The binder covered a broad stretch of its target, a carboxypeptidase regulatory-like domain-containing protein from Rikenellaceae. On one side lay strands and loops with exposed aromatic side chains, and on the other a partly helical patch mixing hydrophobic and acidic residues. The binder was a helical minibinder of 77 residues. All structures and binding effects described here were predicted from computer-generated interfaces, and none was measured.

Target sequence: MRKLLLLFLFLGGAVFAGAREQWVTGHVFIRSTMQAMPFASVWLLDPQTGEPEYAAFTSVDGWYDFGNVEMDRAYLLKVTAPGCETVTKKIKPRYDANVQPNITCNIALERTPDAGMLMPAAMYVPAEIAPDAVTIEDVYGHIPGVIYEDGFFTDANGANVRILFNGYVMYSSSYEELCELVTAKDIVSIDYYDLSDTDSPYYAGVLDFRINIPGNDALAITEPLMENPSWDI

Starting binder, the first baseline: MGEEFKKLSNKNQIKIVDFLSENPDFIEGEIMLALFTGDKEKYISKVAEKLKESVPSLSIEELKIVLANLFADFLDQ

Modelled complex:
Amino acid sequence: MRKLLLLFLFLGGAVFAGAREQWVTGHVFIRSTMQAMPFASVWLLDPQTGEPEYAAFTSVDGWYDFGNVEMDRAYLLKVTAPGCETVTKKIKPRYDANVQPNITCNIALERTPDAGMLMPAAMYVPAEIAPDAVTIEDVYGHIPGVIYEDGFFTDANGANVRILFNGYVMYSSSYEELCELVTAKDIVSIDYYDLSDTDSPYYAGVLDFRINIPGNDALAITEPLMENPSWDI
Amino acid sequence: MGEEFKKLSNKNQIKIVDFLSENPDFIEGEIMLALFTGDKEKYISKVAEKLKESVPSLSIEELKIVLANLFADFLDQ
């Protein structure tokens, strides 16, 4: 934080007519659960141009901090997070030397309407459906209700099914490494989500491969798929 | 948290936030691989190389330091 006191070391100095700066900070949380939203993206935008002027992330406890922000002007505060509707809020922080932190603007996120309500239609365990599988790809042909061909999953009607790993899409180079490192025994479950009754424009279903990551209980299988941004396209 | 990120100019902070927010699956995928393998430096370097295209004013080494610091709470389980 750059303090204005450094600009006034002699107390009798001229006050600059330029912008004054103070903190803008706040908490981002999921409205339905009241849980903090870590690693959300937060911007202050110019309301006339829409161009970003400040940007930050929320910490693991859901707090963002822009540091010193030009006060006494309007911004659009924009917050995005995976599986959540974008929030935009007009703010006009006012300089006040007696307040710390100066401006606290808390943001409640709403999950995308279909995101927080879906339950898996089926859950499969690799040891049960593919007991001889060694690689993760050895499991693919054994998953009930889907067809794996030419690198793609489809349902019985030929509609696309997306695959996720712990709720995330693995793009080509990372997918190849994942397939070399992860074995069928590392898969705790394969969760199928039926999207046929949703307004999903691209997929009829999602297969989420729940992989055990040693020593990281925070990424364990307890998070719902619908809180994951990778299928909100 | 994110002390190295906070030292950057506003312009560079914006570019980093924009990149990470526009590429959530890539970032989370590399974090997953880092956690699974324990090789944090490898996957931070992969993210830094991609981020360099969006933040030409910082070196890859500077970006690696910022990313390692920014992701510390997720990678230092």
């Amino acid at each position: 934080m750059r303090k204005l006191l450094l600009l006034f070391l002699f107390l009798g100095g001229a006050v600059f007519a330029g912008a004054r700066e103070q903190w803008v900070t706040g908490h981002v949380f999921i409205r339905s659960t009241m849980q903090a939203m870590p690693f959300a993206s937060v911007w202050l935008l110019d309301p006339q141009t829409g161009e970003p002027e400040y940007a930050a992330f929320t910490s693991v406890d859901g707090w963002y901090d822009f540091g010193n922000v030009e006060m006494d002007r309007a911004y659009l505060l924009k917050v995005t997070a995976p599986g959540c509707e974008t929030v935009t809020k007009k703010i006009k922080p006012r300089y006040d030397a007696n307040v710390q932190p100066n401006i606290t603007c808390n943001i409640a996120l709403e999950r995308t309407p279909d995101a927080g309500m879906l339950m898996p239609a089926a859950m499969y365990v690799p040891a049960e459906i593919a007991p001889d599988a060694v690689t993760i790809e050895d499991v693919y042909g054994h998953i009930p209700g889907v067809i794996y061909e030419d690198g793609f999953f489809t349902d019985a009607n030929g509609a696309n099914v997306r695959i996720l790993f712990n709720g995330y899409v693995m793009y080509s180079s990372s997918y190849e490494e994942l397939c070399e490192l992860v074995t069928a025994k590392d898969i705790v479950s394969i969760d199928y989500y039926d999207l046929s009754d949703t307004d999903s424009p691209y997929y009829a279903g999602v297969l989420d491969f729940r992989i055990n990551i040693p020593g990281n209980d925070a990424l364990a299988i307890t998070e719902p798929l619908m809180e994951n941004p990778s299928w909100d396209i | 948290m994110g002390e190295e990120f906070k030292k950057l100019s506003n312009k560079n902070q914006i570019k980093i936030v924009d990149f990470l927010s526009e590429n959530p699956d890539f970032i989370e995928g590399e974090i997953m691989l880092a956690l699974f393998t324990g090789d944090k430096e490898k996957y931070i370097s992969k993210v830094a190389e991609k981020l360099k295209e969006s933040v030409p004013s910082l070196s890859i080494e500077e970006l690696k330091i910022v990313l390692a610091n920014l992701f510390a709470d997720f990678l230092d389980q």

## Design 1: L20K

Relative to the baseline, L20K made the design a poorer predicted binder. In the binder's second helix, L20 had rested against target F57. The lysine lay against target W231 instead, in a shifted pose that also took binder F5 away from target A56 and F57. A charged side chain was probably a poor partner for the F57 ring.

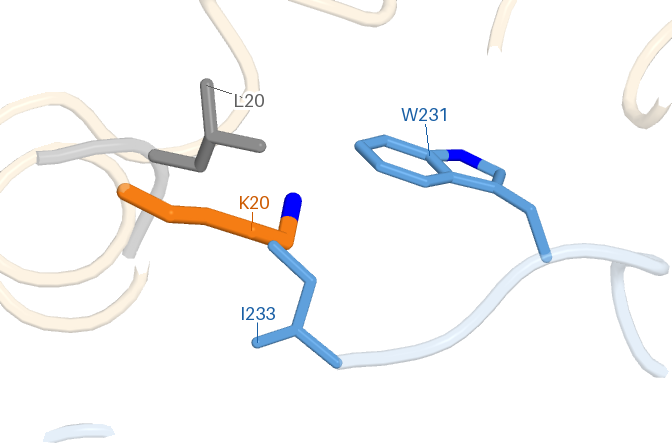
L20K near target W231 and I233, with the old binder laid onto the new pose, the old side chain gray, the new one orange and target residues blue. Here and below, any dashes link polar atoms that lie close in one sampled model; the text goes by what most predictions agree on, which may be fewer bonds.

## Design 2: F5M

F5M gave a large predicted advantage to the baseline. F5, in the binder's first helix, had covered target A56 and F57. The variant could not be placed reliably, so its contacts were unknown. Methionine is hydrophobic too, but may have lacked the flat, rigid face this spot favored.

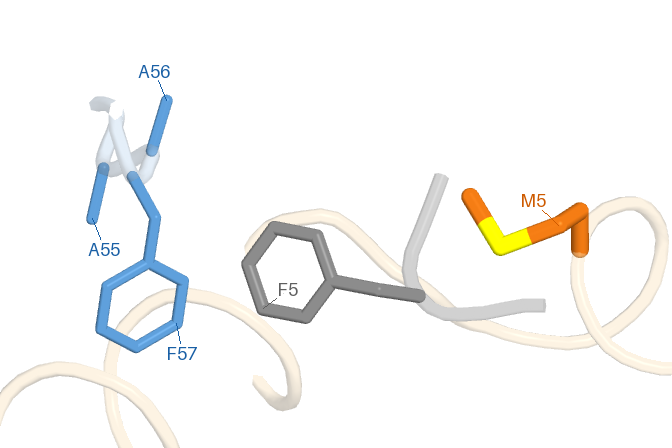
F5M laid onto the baseline pose, beside target A55, A56 and F57.

## Design 3: Q13S

For the Q13S variant, the predicted strength of binding shrank sharply. Q13, in the binder's second helix, had only grazed target A55, and serine left no trustworthy pose. So faint a contact did not explain the loss, though serine's weaker preference for helices might have contributed.

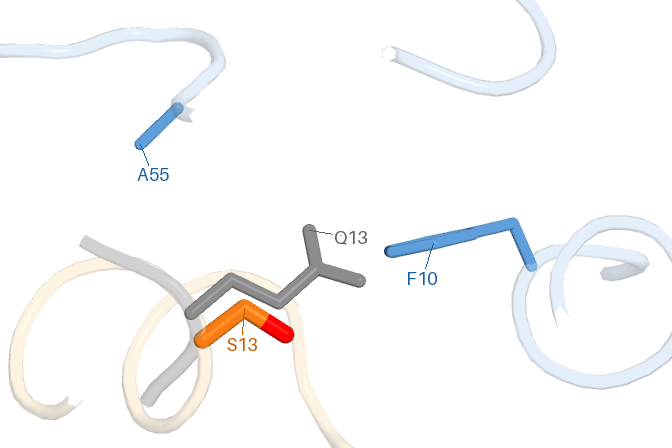
Q13S with target F10 and A55.

## Design 4: D25L

With D25L, the predicted affinity declined. In the binder's third helix, D25 had hydrogen-bonded to the backbone of target V169 and touched V169 and Y171. Leucine kept V169 and reached target I233, but its side chain could form no hydrogen bond. This position apparently preferred a polar group, despite its hydrophobic neighbors.

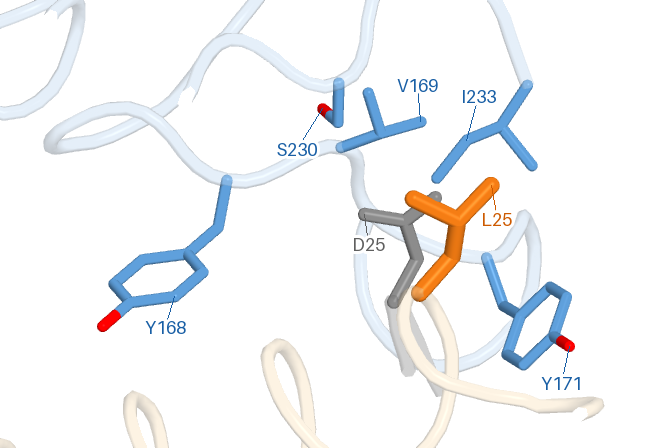
D25L among target Y168, V169, Y171, S230 and I233.

## Design 5: F5I

F5I yielded a poorer predicted binder than the baseline. Where the phenylalanine had met target A56 and F57, isoleucine found no consistent partner, and binder D18 also lost its hydrogen bond to target W43. Together with F5M, this suggested that hydrophobicity alone could not replace the ring's shape and reach in the starting design.

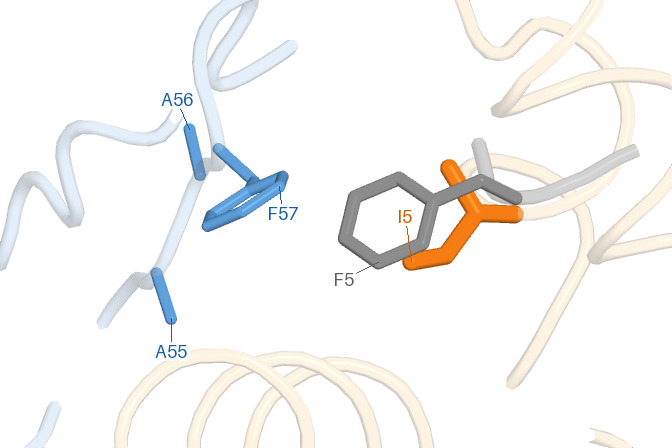
F5I beside target A55, A56 and F57.

## Design 6: V17F

Between V17F and the baseline, the prediction strongly favored the baseline. V17, in the binder's second helix, had nestled among target S41, W43, A55, A56 and F57 on the strands. No credible pose emerged with phenylalanine, most likely because the ring was too large for a space that valine already filled.

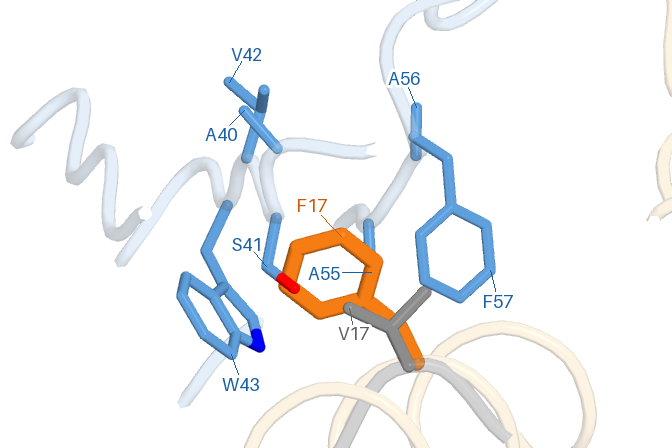
V17F laid onto the baseline pose, with target A40, S41, V42, W43, A55, A56 and F57.

## Design 7: S21I

For S21I, the computed binding strength fell steeply. S21, a helical turn beyond binder V17, had sat against target W43, and the variant had no dependable placement. A tryptophan might seem to invite a hydrophobic partner, but there was probably too little room for branched isoleucine.

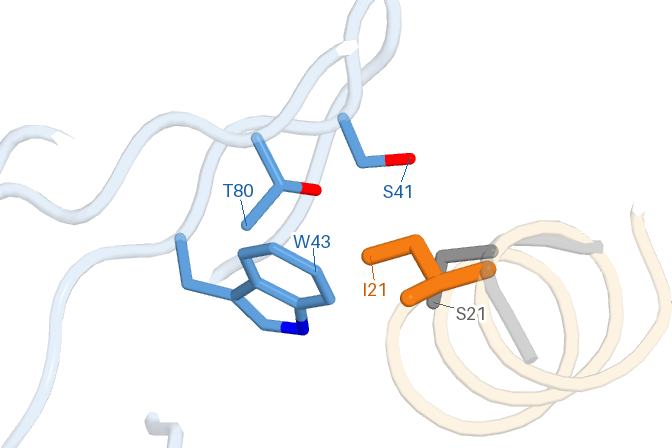
S21I laid onto the baseline pose, near target S41, W43 and T80.

## Design 8: G2Q

With G2Q, the predicted affinity improved. G2, in the binder's N-terminal loop, had made no lasting contact, whereas glutamine hydrogen-bonded to the backbone of target F57. Its long side chain and terminal amide suited an exposed backbone group.

Elsewhere, binder I31 gained target F39 and binder F74 gained target P38, while binder F5 left target A56 and F57. The benefit may therefore have come from this resettling as well as the new bond. G2Q became the baseline.

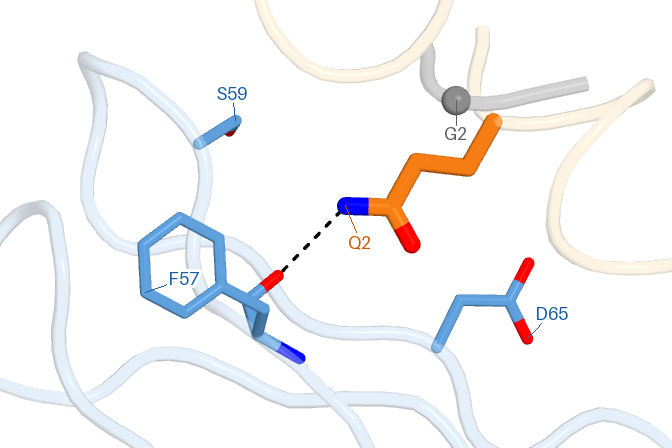
G2Q with target F57, S59 and D65.

## Design 9: F74Y

Adding F74Y to the baseline made a better predicted binder. In the binder's fifth helix, F74 had lain against the target's loop residues P38, F39, S59 and V60. Tyrosine kept all of these and added hydrogen bonds to the backbone of target F39, T58 and S59. Loops often leave backbone groups unpaired, and the hydroxyl seemed to satisfy them without sacrificing the ring's fit. The baseline became G2Q+F74Y.

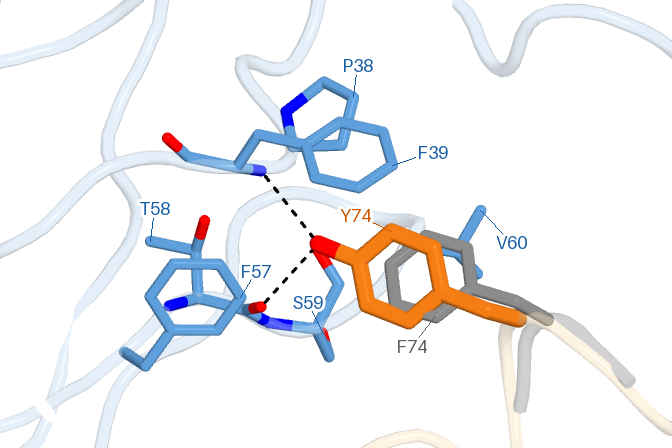
F74Y among target P38, F39, F57, T58, S59 and V60.

## Design 10: I31M

For I31M, the predicted advantage lay heavily with the baseline. I31, in the binder's third helix, had pressed on target F39. Methionine did not hold that contact, and nearby binder I27 lost F39 too. The stiffer, branched isoleucine probably supported this hydrophobic cluster better than a flexible chain could.

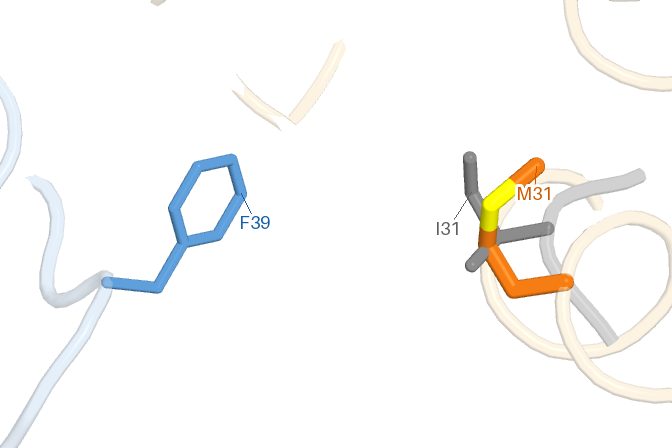
I31M beside target F39.

## Design 11: V17A

For the V17A variant, the modelled strength of binding dropped greatly. Valine had contacted target S41, W43, A55 and A56, but alanine touched only F57. Binder I14 also lost target A55, and binder D18 lost its hydrogen bond to target W43. Read alongside V17F, this implied a size-selective site that alanine underfilled and phenylalanine overfilled.

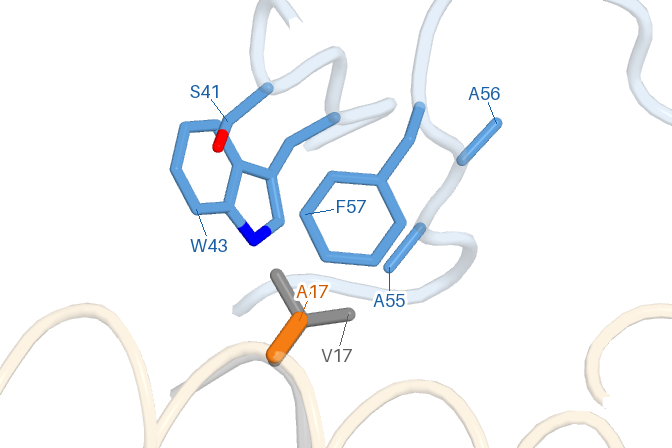
V17A with target S41, W43, A55, A56 and F57.

## Design 12: T37N

With T37N, the predicted affinity declined sharply. T37, in the binder's third helix, had just brushed target L181, and asparagine made fuller contact with it. However, binder F26 lost target Y171, and binder I27 and E28 lost target F39. An amide is a poor match for leucine and may have unsettled the helix, although the local contact alone did not account for so large an effect.

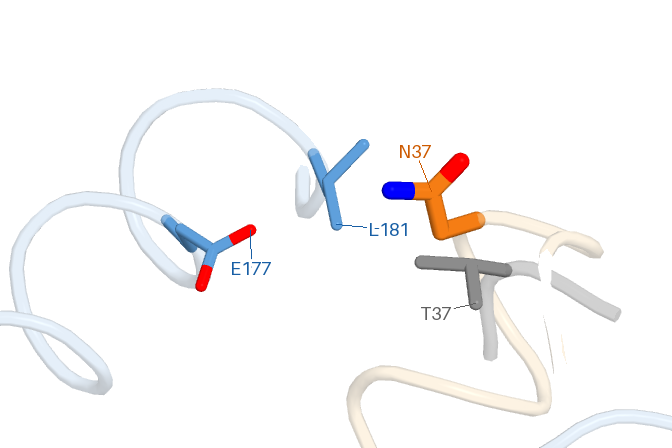
T37N near target E177 and L181.

## Design 13: F36Y

Relative to the baseline, F36Y produced a better predicted binder. F36, in the binder's third helix, had sat among target L181, V182, D186 and I211. Tyrosine retained the hydrophobic partners, added target I213 and hydrogen-bonded to D186. A hydrophobic pocket with a carboxylate at its edge plausibly suited a ring tipped with a hydrogen-bond donor. The baseline became G2Q+F74Y+F36Y.

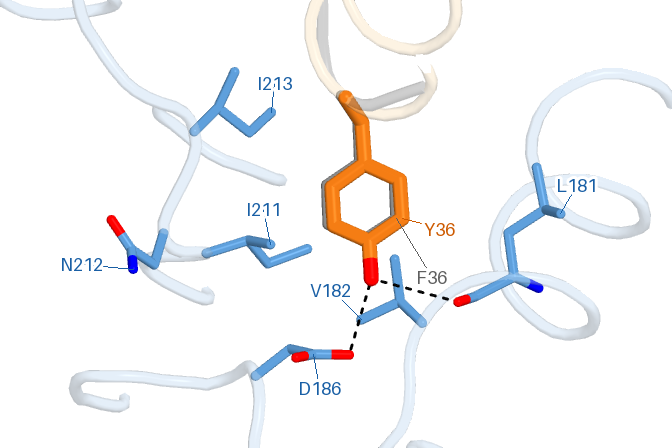
F36Y among target L181, V182, D186, I211, N212 and I213.

## Design 14: F71Y

F71Y against the baseline gave the predicted advantage to the baseline. F71, in the binder's fifth helix, had touched target F57. Tyrosine touched both F57 and F39 but gained no hydrogen bond, while binder I27 and E28 lost target F39, and E28 also lost target P82. Unlike the tyrosines at binder positions 36 and 74, this one seemingly brought an unpartnered hydroxyl into an aromatic patch and disturbed its neighbors.

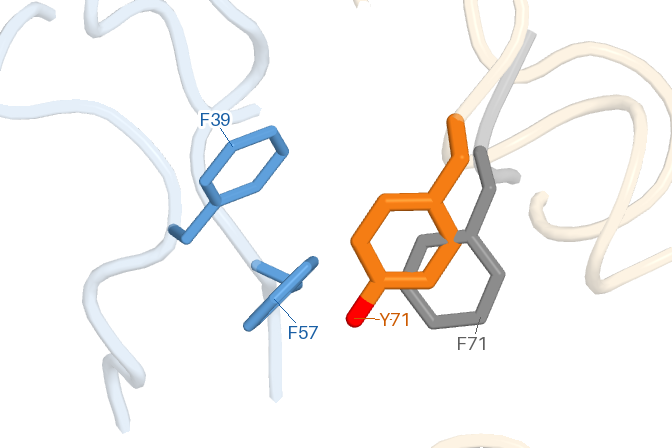
F71Y beside target F39 and F57.

## Design 15: D25E

For the D25E variant, the predicted strength of binding persisted about unchanged. In this baseline, binder D25 had touched target V169 and Y171. Glutamate kept only V169, and binder K50 lost its hydrogen bond to target Y171, at no evident cost. Given the D25L result, acidic or polar character seemed to matter more here than exact length. The baseline kept its aspartate.

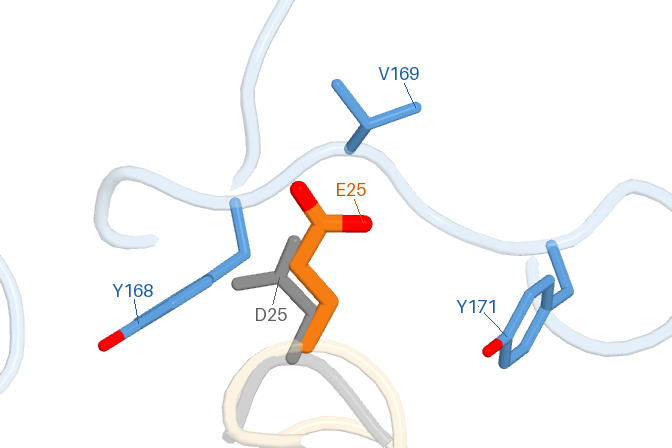
D25E with target Y168, V169 and Y171.

## Design 16: K6V

With K6V, the computed affinity declined greatly. K6, in the binder's first helix, had lain against target D65 and had formed a salt bridge with it in the starting design. Valine scarcely reached D65, the pose moved, and distant contacts with target Y171 and P82 disappeared. A long, positively charged side chain probably helped to position the binder beside this acidic residue.

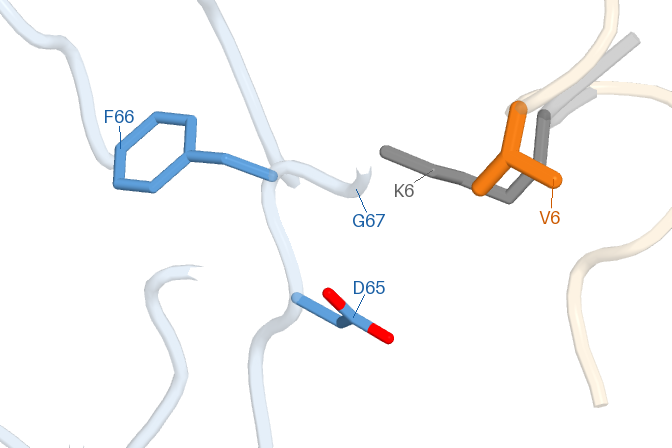
K6V near target D65, F66 and G67.

## What this target wants from a binder

The best design was G2Q+F74Y+F36Y, which had a confidently modelled interface and was predicted to bind far better than the start.

Final sequence: MQEEFKKLSNKNQIKIVDFLSENPDFIEGEIMLALYTGDKEKYISKVAEKLKESVPSLSIEELKIVLANLFADYLDQ

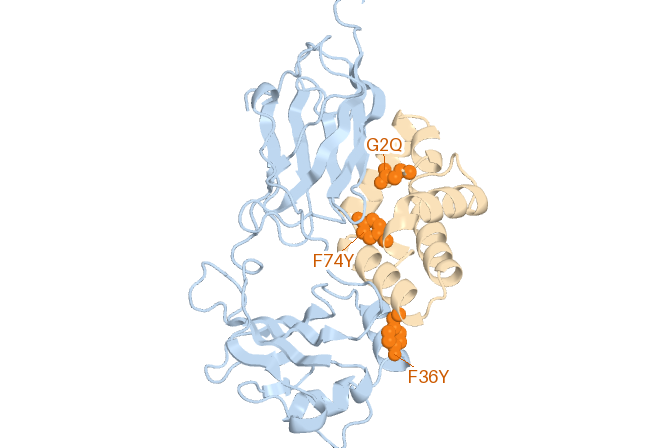
The whole final complex, with the target pale blue, the binder pale orange and side chains that differ from the start as orange spheres.

The predictions favored closely fitted side chains against the target's strands and nearby aromatics: valine at binder position 17, a small serine at 21 against target W43, leucine at 20 and phenylalanine at 71 against target F57, and isoleucine at 31 against target F39.

They also favored polar groups where a partner waited. Binder Q2 and Y74 reached target backbone, Y36 reached target D186, and K6 lay beside target D65, while position 25 accepted either acidic residue. Binder M32 and L33 covered target L178, and binder K42, Y43 and K46 engaged target E177, though no edit tested these.

The predictions argued against resizing binder position 17, adding bulk at 21, placing a charge at 20, putting hydrophobic residues at 6 or 25, and adding a hydroxyl with no partner. Replacing binder F5, Q13 or T37 was also costly where tried, even though the last two had hardly touched the target.